# Substitutions in a helical minibinder against FliE

The target was the flagellar hook-basal body complex protein FliE from a Gammaproteobacteria bacterium: MSGDFSIGGVANQLGVQLGEEKDALGDMVKNYDADDPMAAFNLEMEASKYKAEMSMMAALVKDLSDVQQQIIQKV

The starting design was an 88-residue minibinder: SSAKSEFNKIIIKIIGVIIDILFKIADSLVDIIIDLIKKLSKDADDDDADDIKDTITTILDIISANIKAMLALLDAIDELADDAEDDD

Predicted starting complex, target first:
């Protein structure tokens, strides 16, 4: 399996994407303005997006793990 | 298949379970962040707001560490799978 389509490349892209979303949410938290009526709504929306993206990441990582396990069983 | 290949299959299965647990923990931590954001919007006290912000930031760092661990474990699965294939 190693060297086929680069599992490390897929993992790196997923890590970068989640890192960017974590940084964006962290920045919004640090810059939270209680006097802005949209501030809480925007934070809740970004946290929900981060959760959805993490759930998609979890499903992908699980699928990749299952594929590797099935390949070993076949060999 | 070799005894090393069978041992690697067992380790890969265990790693898969650990990955699943780490994602479930991270998912629960994001739910806590959402609840803290709701508390932040209700709390006008500057000291309480700063504590809530710090807690959210700390939890985000914990989630980031869990994601890094999950990706490292996925790389370990690939190495164990490759090592088992070379044994055959």
């Amino acid at each position: 399996m190693s060297g086929d389509f680069s599992i490390g490349g897929v993992a790196n892209q997923l890590g970068v994407q989640l890192g960017e979303e974590k940084d964006a949410l962290g920045d919004m938290v640090k810059n939270y303005d209680a006097d802005d009526p949209m501030a809480a709504f925007n934070l809740e929306m970004e946290a929900s997006k981060y959760k959805a993206e993490m759930s998609m990441m979890a499903a992908l990582v699980k699928d990749l793990s299952d594929v590797q396990q099935q390949i070993i069983q076949k060999v | 298949s070799s005894a090393k290949s069978e041992f690697n299959k067992i380790i890969i299965k265990i790693i898969g379970v650990i990955i699943d647990i780490l994602f479930k923990i991270a998912d629960s931590l994001v739910d806590i962040i959402i609840d803290l954001i709701k508390k932040l919007s209700k709390d006008a006290d500057d000291d309480d707001a700063d504590d809530i912000k710090d807690t959210i930031t700390t939890i985000l760092d914990i989630i980031s560490a869990n994601i890094k661990a999950m990706l490292a474990l996925l790389d370990a699965i690939d190495e164990l799978a490759d090592d088992a294939e070379d044994d055959d």

The site was largely helical, offering nonpolar side chains such as target L25, V29, M54, M57 and I72 alongside charged K22, E44 and K51. The binder lay against it with two helices. All structures and binding outcomes here were computed, not measured. Substitutions always refer to the binder.

## I19L/L60K

Consider I19L/L60K. In helix 1, I19 grazed target V61; in helix 2, L60 rested on target K22 and L25. Relative to the starting design, predicted affinity was greatly lowered. No reliable complex emerged. A lysine beside target K22 may have been repelled, though I19L could also have contributed.

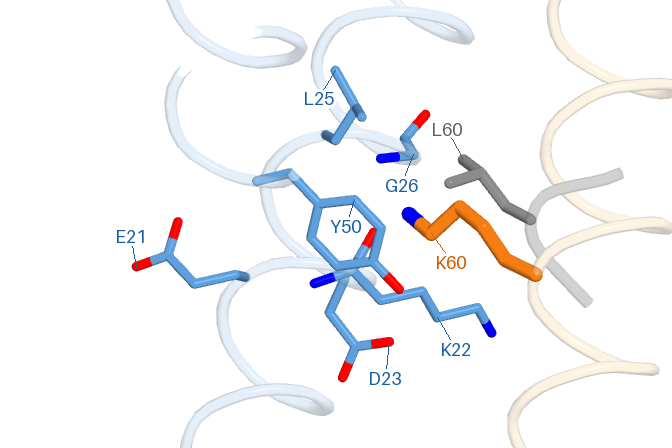
L60K laid onto the earlier pose near target K22, L25 and Y50, with the old side chain gray, the new one orange and target residues blue. Throughout, dashed lines are the polar contacts of just the one model drawn; the text goes by what most predictions agree on, which may be fewer bonds.

## K13A/L40V/D88V

Binder K13 brushed target Q69, L40 near the end of helix 1 lay against target Y32, and terminal D88 met target V75. The computed result for K13A/L40V/D88V was much weaker binding. The mutant could not be placed with confidence. Valine may have been too short to cover Y32, but its effect was not isolated.

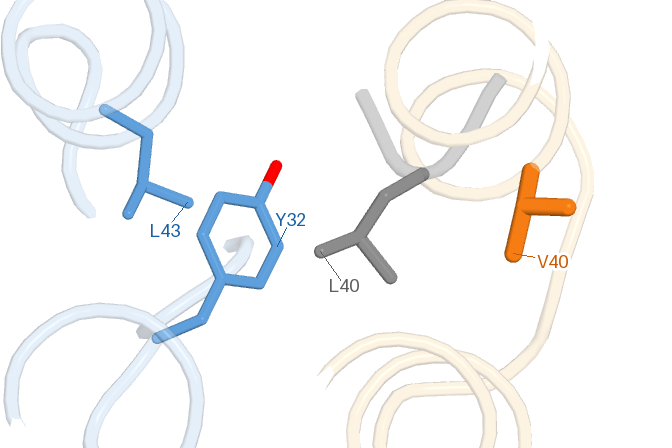
L40V laid onto the earlier pose beside target Y32 and L43.

## S1N/D31E/L60F

Binder S1 had no lasting partner, D31 formed a salt bridge with target K51, and L60 touched target K22 and L25. The S1N/D31E/L60F change decreased predicted affinity. N1 stayed free, E31 kept the bridge, and F60 added target Y50 to its partners. These contacts did not explain the decline, although the bulky ring may have fitted poorly.

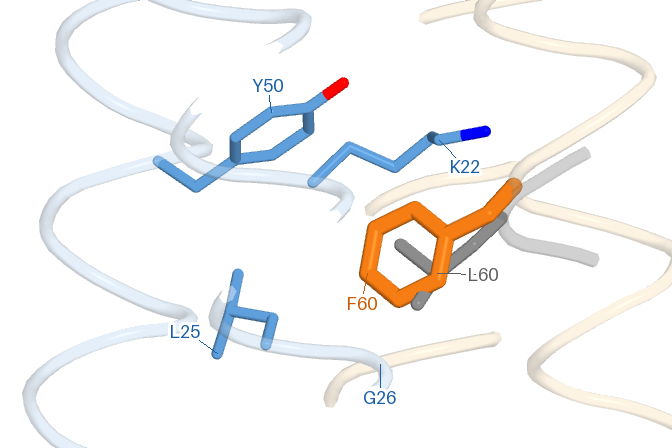
L60F with target K22, L25, G26 and Y50.

## K9Y/L40V/K53E

Binder K9 lay against target I72 and Q73, L40 against Y32, and K53 against V29 and Y32. K9Y/L40V/K53E is worth a look, because it severely impaired predicted binding. No dependable pose remained. Altering two neighbors of Y32 may have loosened that end of the interface.

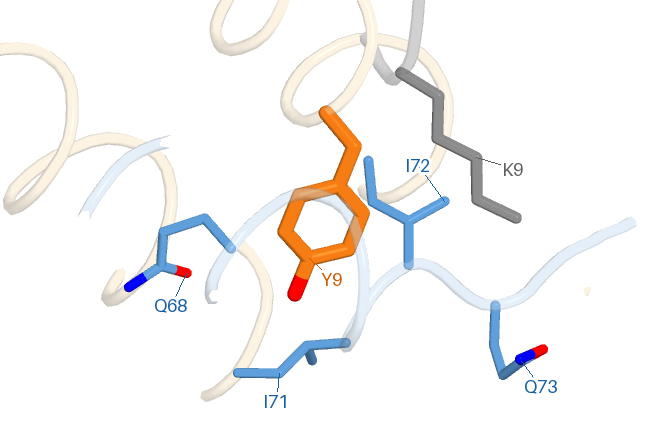
K9Y with target Q68, I71, I72 and Q73.

## F23M/L40F

Consider F23M/L40F, both in helix 1, where F23 covered target A58 and L40 met target Y32. Relative to the running best, predicted affinity fell sharply. The binder's placement became uncertain. Both replacements were hydrophobic, suggesting that shape mattered at one or both positions.

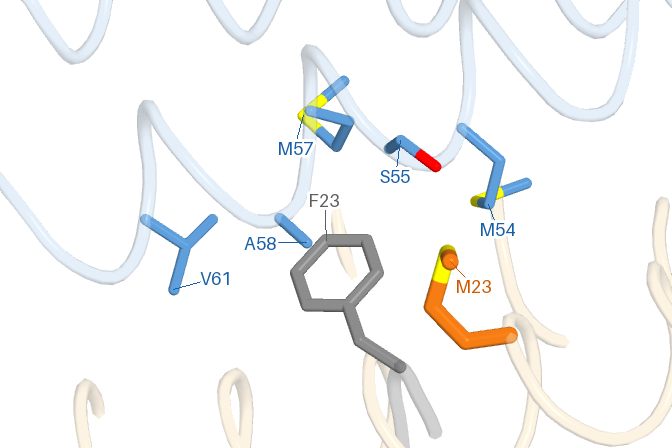
F23M with target M54, M57, A58 and V61.

## I37L/L40K

Binder I37 sat against target L43 and E44, one turn from the contact between binder L40 and target Y32. For I37L/L40K, the computation gave far weaker binding. It produced no credible complex. A charge may have been unwelcome in this nonpolar patch, or leucine's different branching may have spoiled the fit at 37.

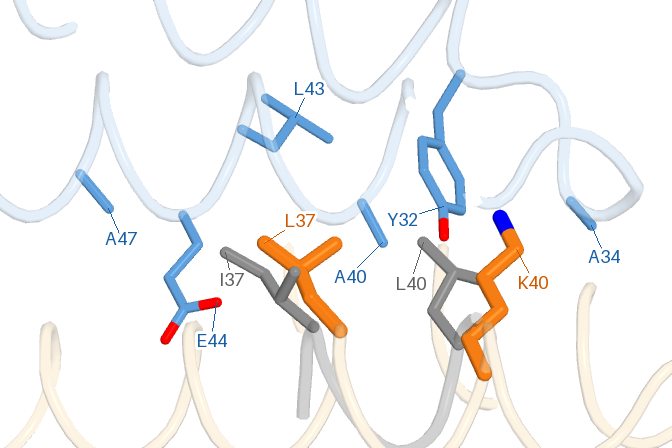
I37L/L40K with target Y32, A40, L43 and E44.

## I67T/D88H

In helix 2, I67 touched target L18 and M57, while D88 in the tail touched target V75. The I67T/D88H change increased predicted affinity, and this mutant became the running best. T67 kept both partners, H88 had no steady one, and binder I63 gained target M54. Threonine preserved isoleucine's branching in a smaller side chain, and histidine removed a negative charge from an acidic tail. Either might have helped.

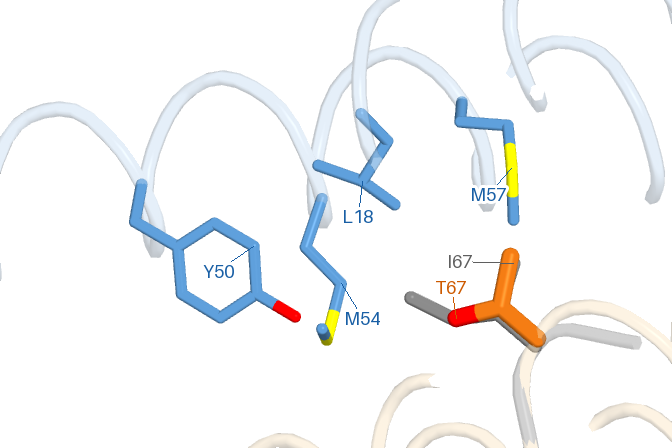
I67T with target L18, Y50, M54 and M57.

## I37V/I56D

Binder I37 contacted target L43 and E44, and I56 in helix 2 contacted target V29. I37V/I56D merits attention because it greatly impaired predicted binding. No trustworthy pose was found. Burying aspartate against valine would be costly, and shortening residue 37 may have added to the loss.

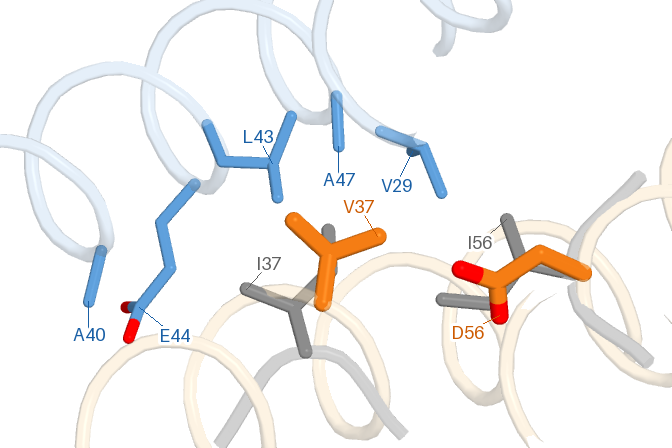
I37V/I56D laid onto the earlier pose near target V29, L43 and E44.

## S41G/A84I

Consider S41G/A84I. Binder S41 in helix 1 skimmed target Y32 and A40, and A84, late in helix 2, by now only just reached target I72. Relative to the running best, predicted affinity was raised, and both substitutions were kept. G41 remained marginal, whereas I84 settled against I72. Binder K9 gained a hydrogen bond to the backbone of target V75, and binder I63 lost M54. Fuller hydrophobic coverage of I72 was a plausible, though unisolated, cause.

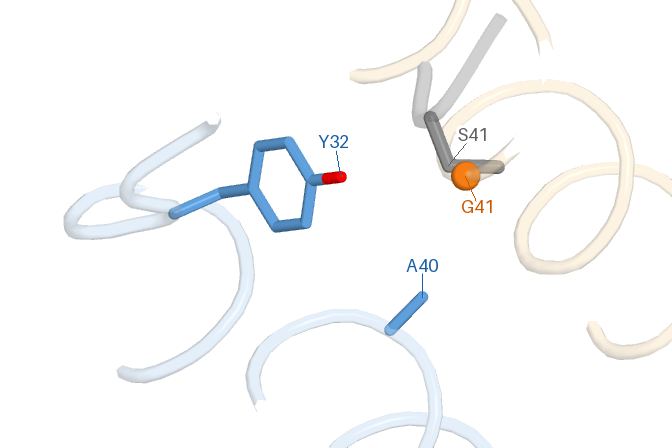
S41G with target Y32 and A40.

## T57L/L60A/E85L

Along helix 2, T57 grazed target V29, L60 touched K22, L25 and Y50, and E85 brushed Q68 and I71. Computed binding for T57L/L60A/E85L was tighter, making this the running best. L57 spread across target G26, V29 and K30, and L85 lay against I71. A60 retained only K22, and binder V30 lost target M54. The new leucines probably buried more nonpolar surface, while alanine may have relieved crowding.

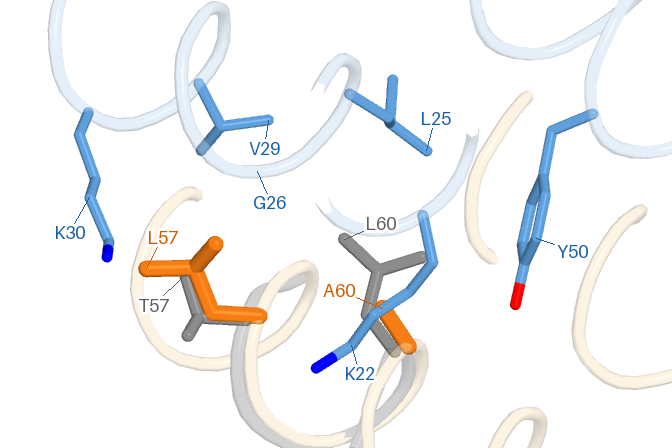
L60A and T57L with target K22, L25, G26, V29 and K30.

## E6R/I12V

Early in helix 1, E6 had no regular partner and I12 met target Q69 and I72. The E6R/I12V change did not appreciably alter predicted affinity and was not kept. R6 remained free and V12 held both contacts, so isoleucine's extra carbon seemed dispensable.

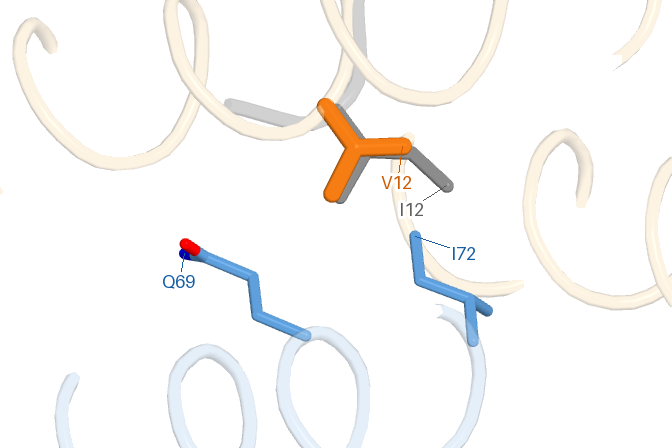
I12V with target Q69 and I72.

## L40E/D61L

Binder L40 adjoined target Y32, and D61 in helix 2 formed a salt bridge with target K22. L40E/D61L is worth examining, because it badly impaired predicted binding. E40 still reached Y32, but L61 made no lasting contact. The lost bridge and a carboxylate against the aromatic ring were both plausible costs.

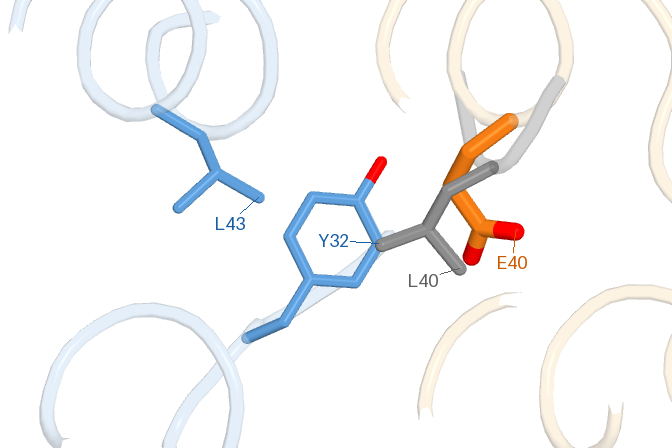
L40E with target Y32 and L43.

## K9S/I63H/I77L

Consider K9S/I63H/I77L. Binder K9 hydrogen-bonded to the backbone of target I72 and V75, I63 touched target Y50, and I77 touched S65 and Q68. Relative to the running best, predicted affinity was lowered. S9 lost steady contact, H63 shifted to target M54, and L77 kept only S65. Binder F23 and A26 lost M54, although D20 gained a salt bridge with target K62. Serine was probably too short to replace lysine, but the rearrangement was widespread.

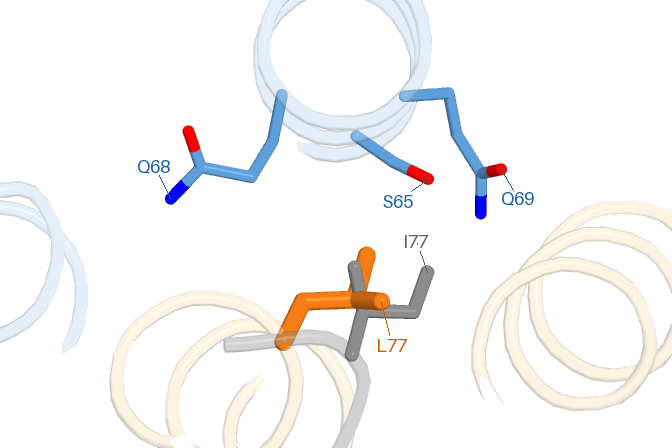
I77L with target S65, Q68 and Q69.

## A26S/D78T/I84F

Binder A26 faced target M54, D78 hydrogen-bonded to target Q68, and I84 covered target I72. For A26S/D78T/I84F, computed binding was weaker. S26 kept M54 and F84 reached both I72 and V75, but T78 merely grazed target I7. Losing the hydrogen bond, or setting a hydroxyl against methionine, may have outweighed the ring's wider reach.

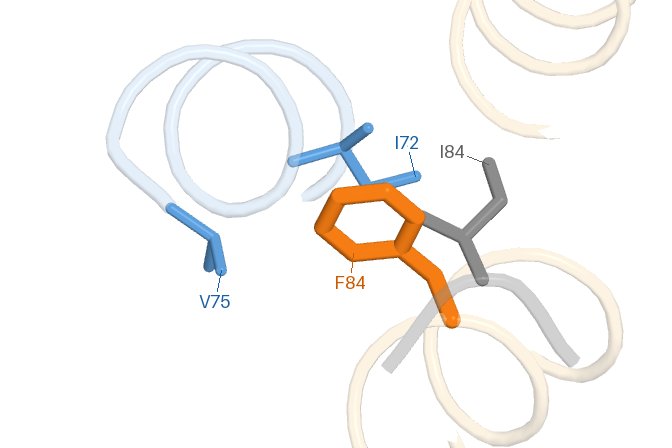
I84F with target I72 and V75.

## G16D/V30L

In helix 1, G16 lightly touched target S65 and Q69, and V30 lay against Y50 and K51. The G16D/V30L change left predicted affinity about the same and was set aside. D16 hydrogen-bonded to S65 and Q69, L30 added target M54, and binder D27 paired with K51. However, binder I12, T67 and L74 lost target I72, M57 and S65, respectively. Gains and losses may have canceled.

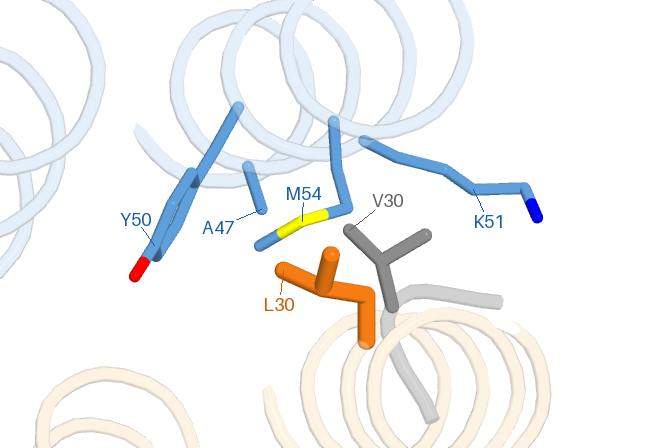
V30L with target A47, Y50, K51 and M54.

## I34E/L71I

Binder I34 by now only skimmed target A47, S48 and K51, while L71 in helix 2 met A11 and M57. I34E/L71I deserves a look, because it impaired predicted binding. E34 formed a salt bridge with K51, and I71 kept M57 but exchanged A11 for N12. Binder F23, V30 and K38 lost target M54, Y50 and E44, respectively, though other contacts formed. The new bridge apparently did not repay the altered packing.

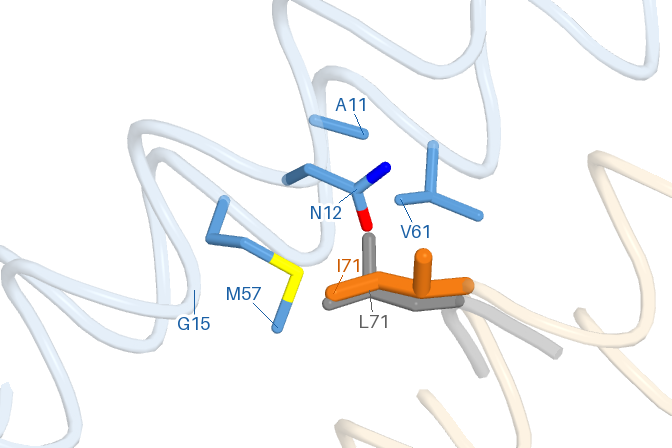
L71I with target A11, N12 and M57.

## F23I/A26R/K38V

Consider F23I/A26R/K38V, all in helix 1. F23 covered target M54 and A58, A26 touched M54, and K38 lay along E44. Relative to the running best, predicted affinity dropped. I23 moved to target K62, R26 kept M54 and hydrogen-bonded to its backbone, and V38 lost steady contact. Removing the ring and the lysine near E44 may have cost more than arginine supplied.

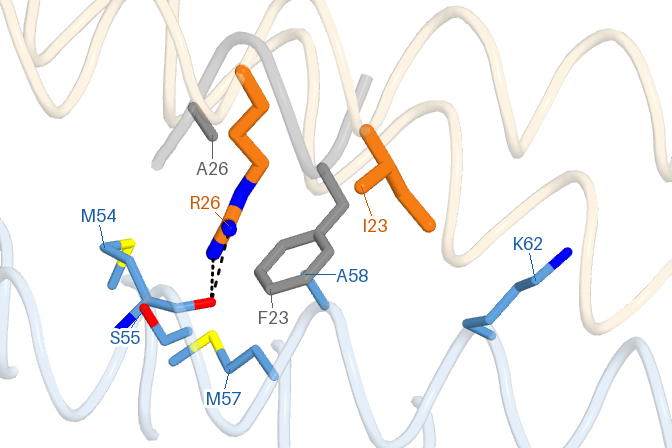
F23I/A26R with target M54, A58 and K62.

## K38R/I77S

Binder K38 touched target E44, and I77 touched target S65 and Q68. Computed binding for K38R/I77S was essentially unaltered, so the running best stood. R38 formed a salt bridge with E44, and S77 hydrogen-bonded to Q68. These polar interactions may have offset the lost packing.

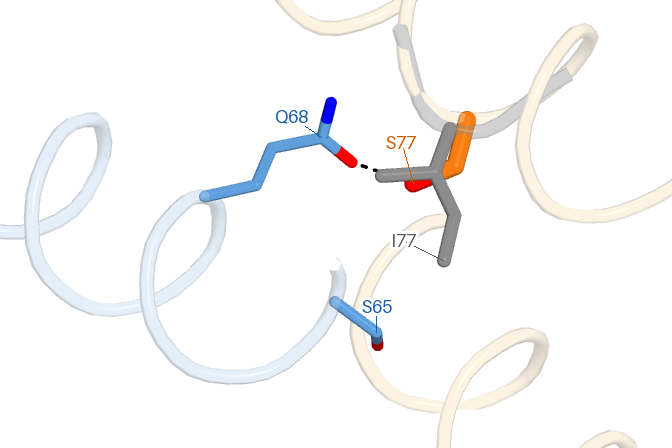
I77S with target S65 and Q68.

## What the target wants from a binder

The best design combined I67T/D88H, S41G/A84I and T57L/L60A/E85L. It had a confidently modeled interface, in which H88 now touched target V75, and far stronger predicted binding than the start.

Its sequence was: SSAKSEFNKIIIKIIGVIIDILFKIADSLVDIIIDLIKKLGKDADDDDADDIKDTILTIADIISANTKAMLALLDAIDELADDILDDH

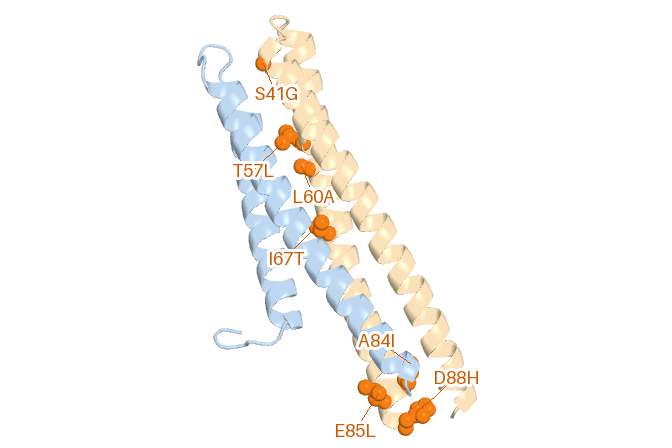
The final complex, with the target pale blue, the binder pale orange and side chains that differ from the start as orange spheres.

The predictions favored nonpolar coverage at both ends of the site: binder I37, L40, I56 and L57 around target V29, Y32 and L43, and binder I84 and L85 against target I72 and I71. Between them, binder F23, A26, I63 and L71 covered target Y50, M54, M57 and A58, while small side chains sufficed at binder 60 and 67. The favored polar partners were binder D61 for target K22, an acid at 31 for K51, D78 for Q68, a basic residue at 38 for E44, and the long K9 for the backbone near I72.

The predictions argued against replacing binder L40, since every mutant that did so fared far worse, and against a charge at 56 or lysine or phenylalanine at 60. Extra hydrogen bonds and salt bridges brought no predicted gain when packing was lost elsewhere. Because substitutions were always tested in groups, each of these preferences remains an inference.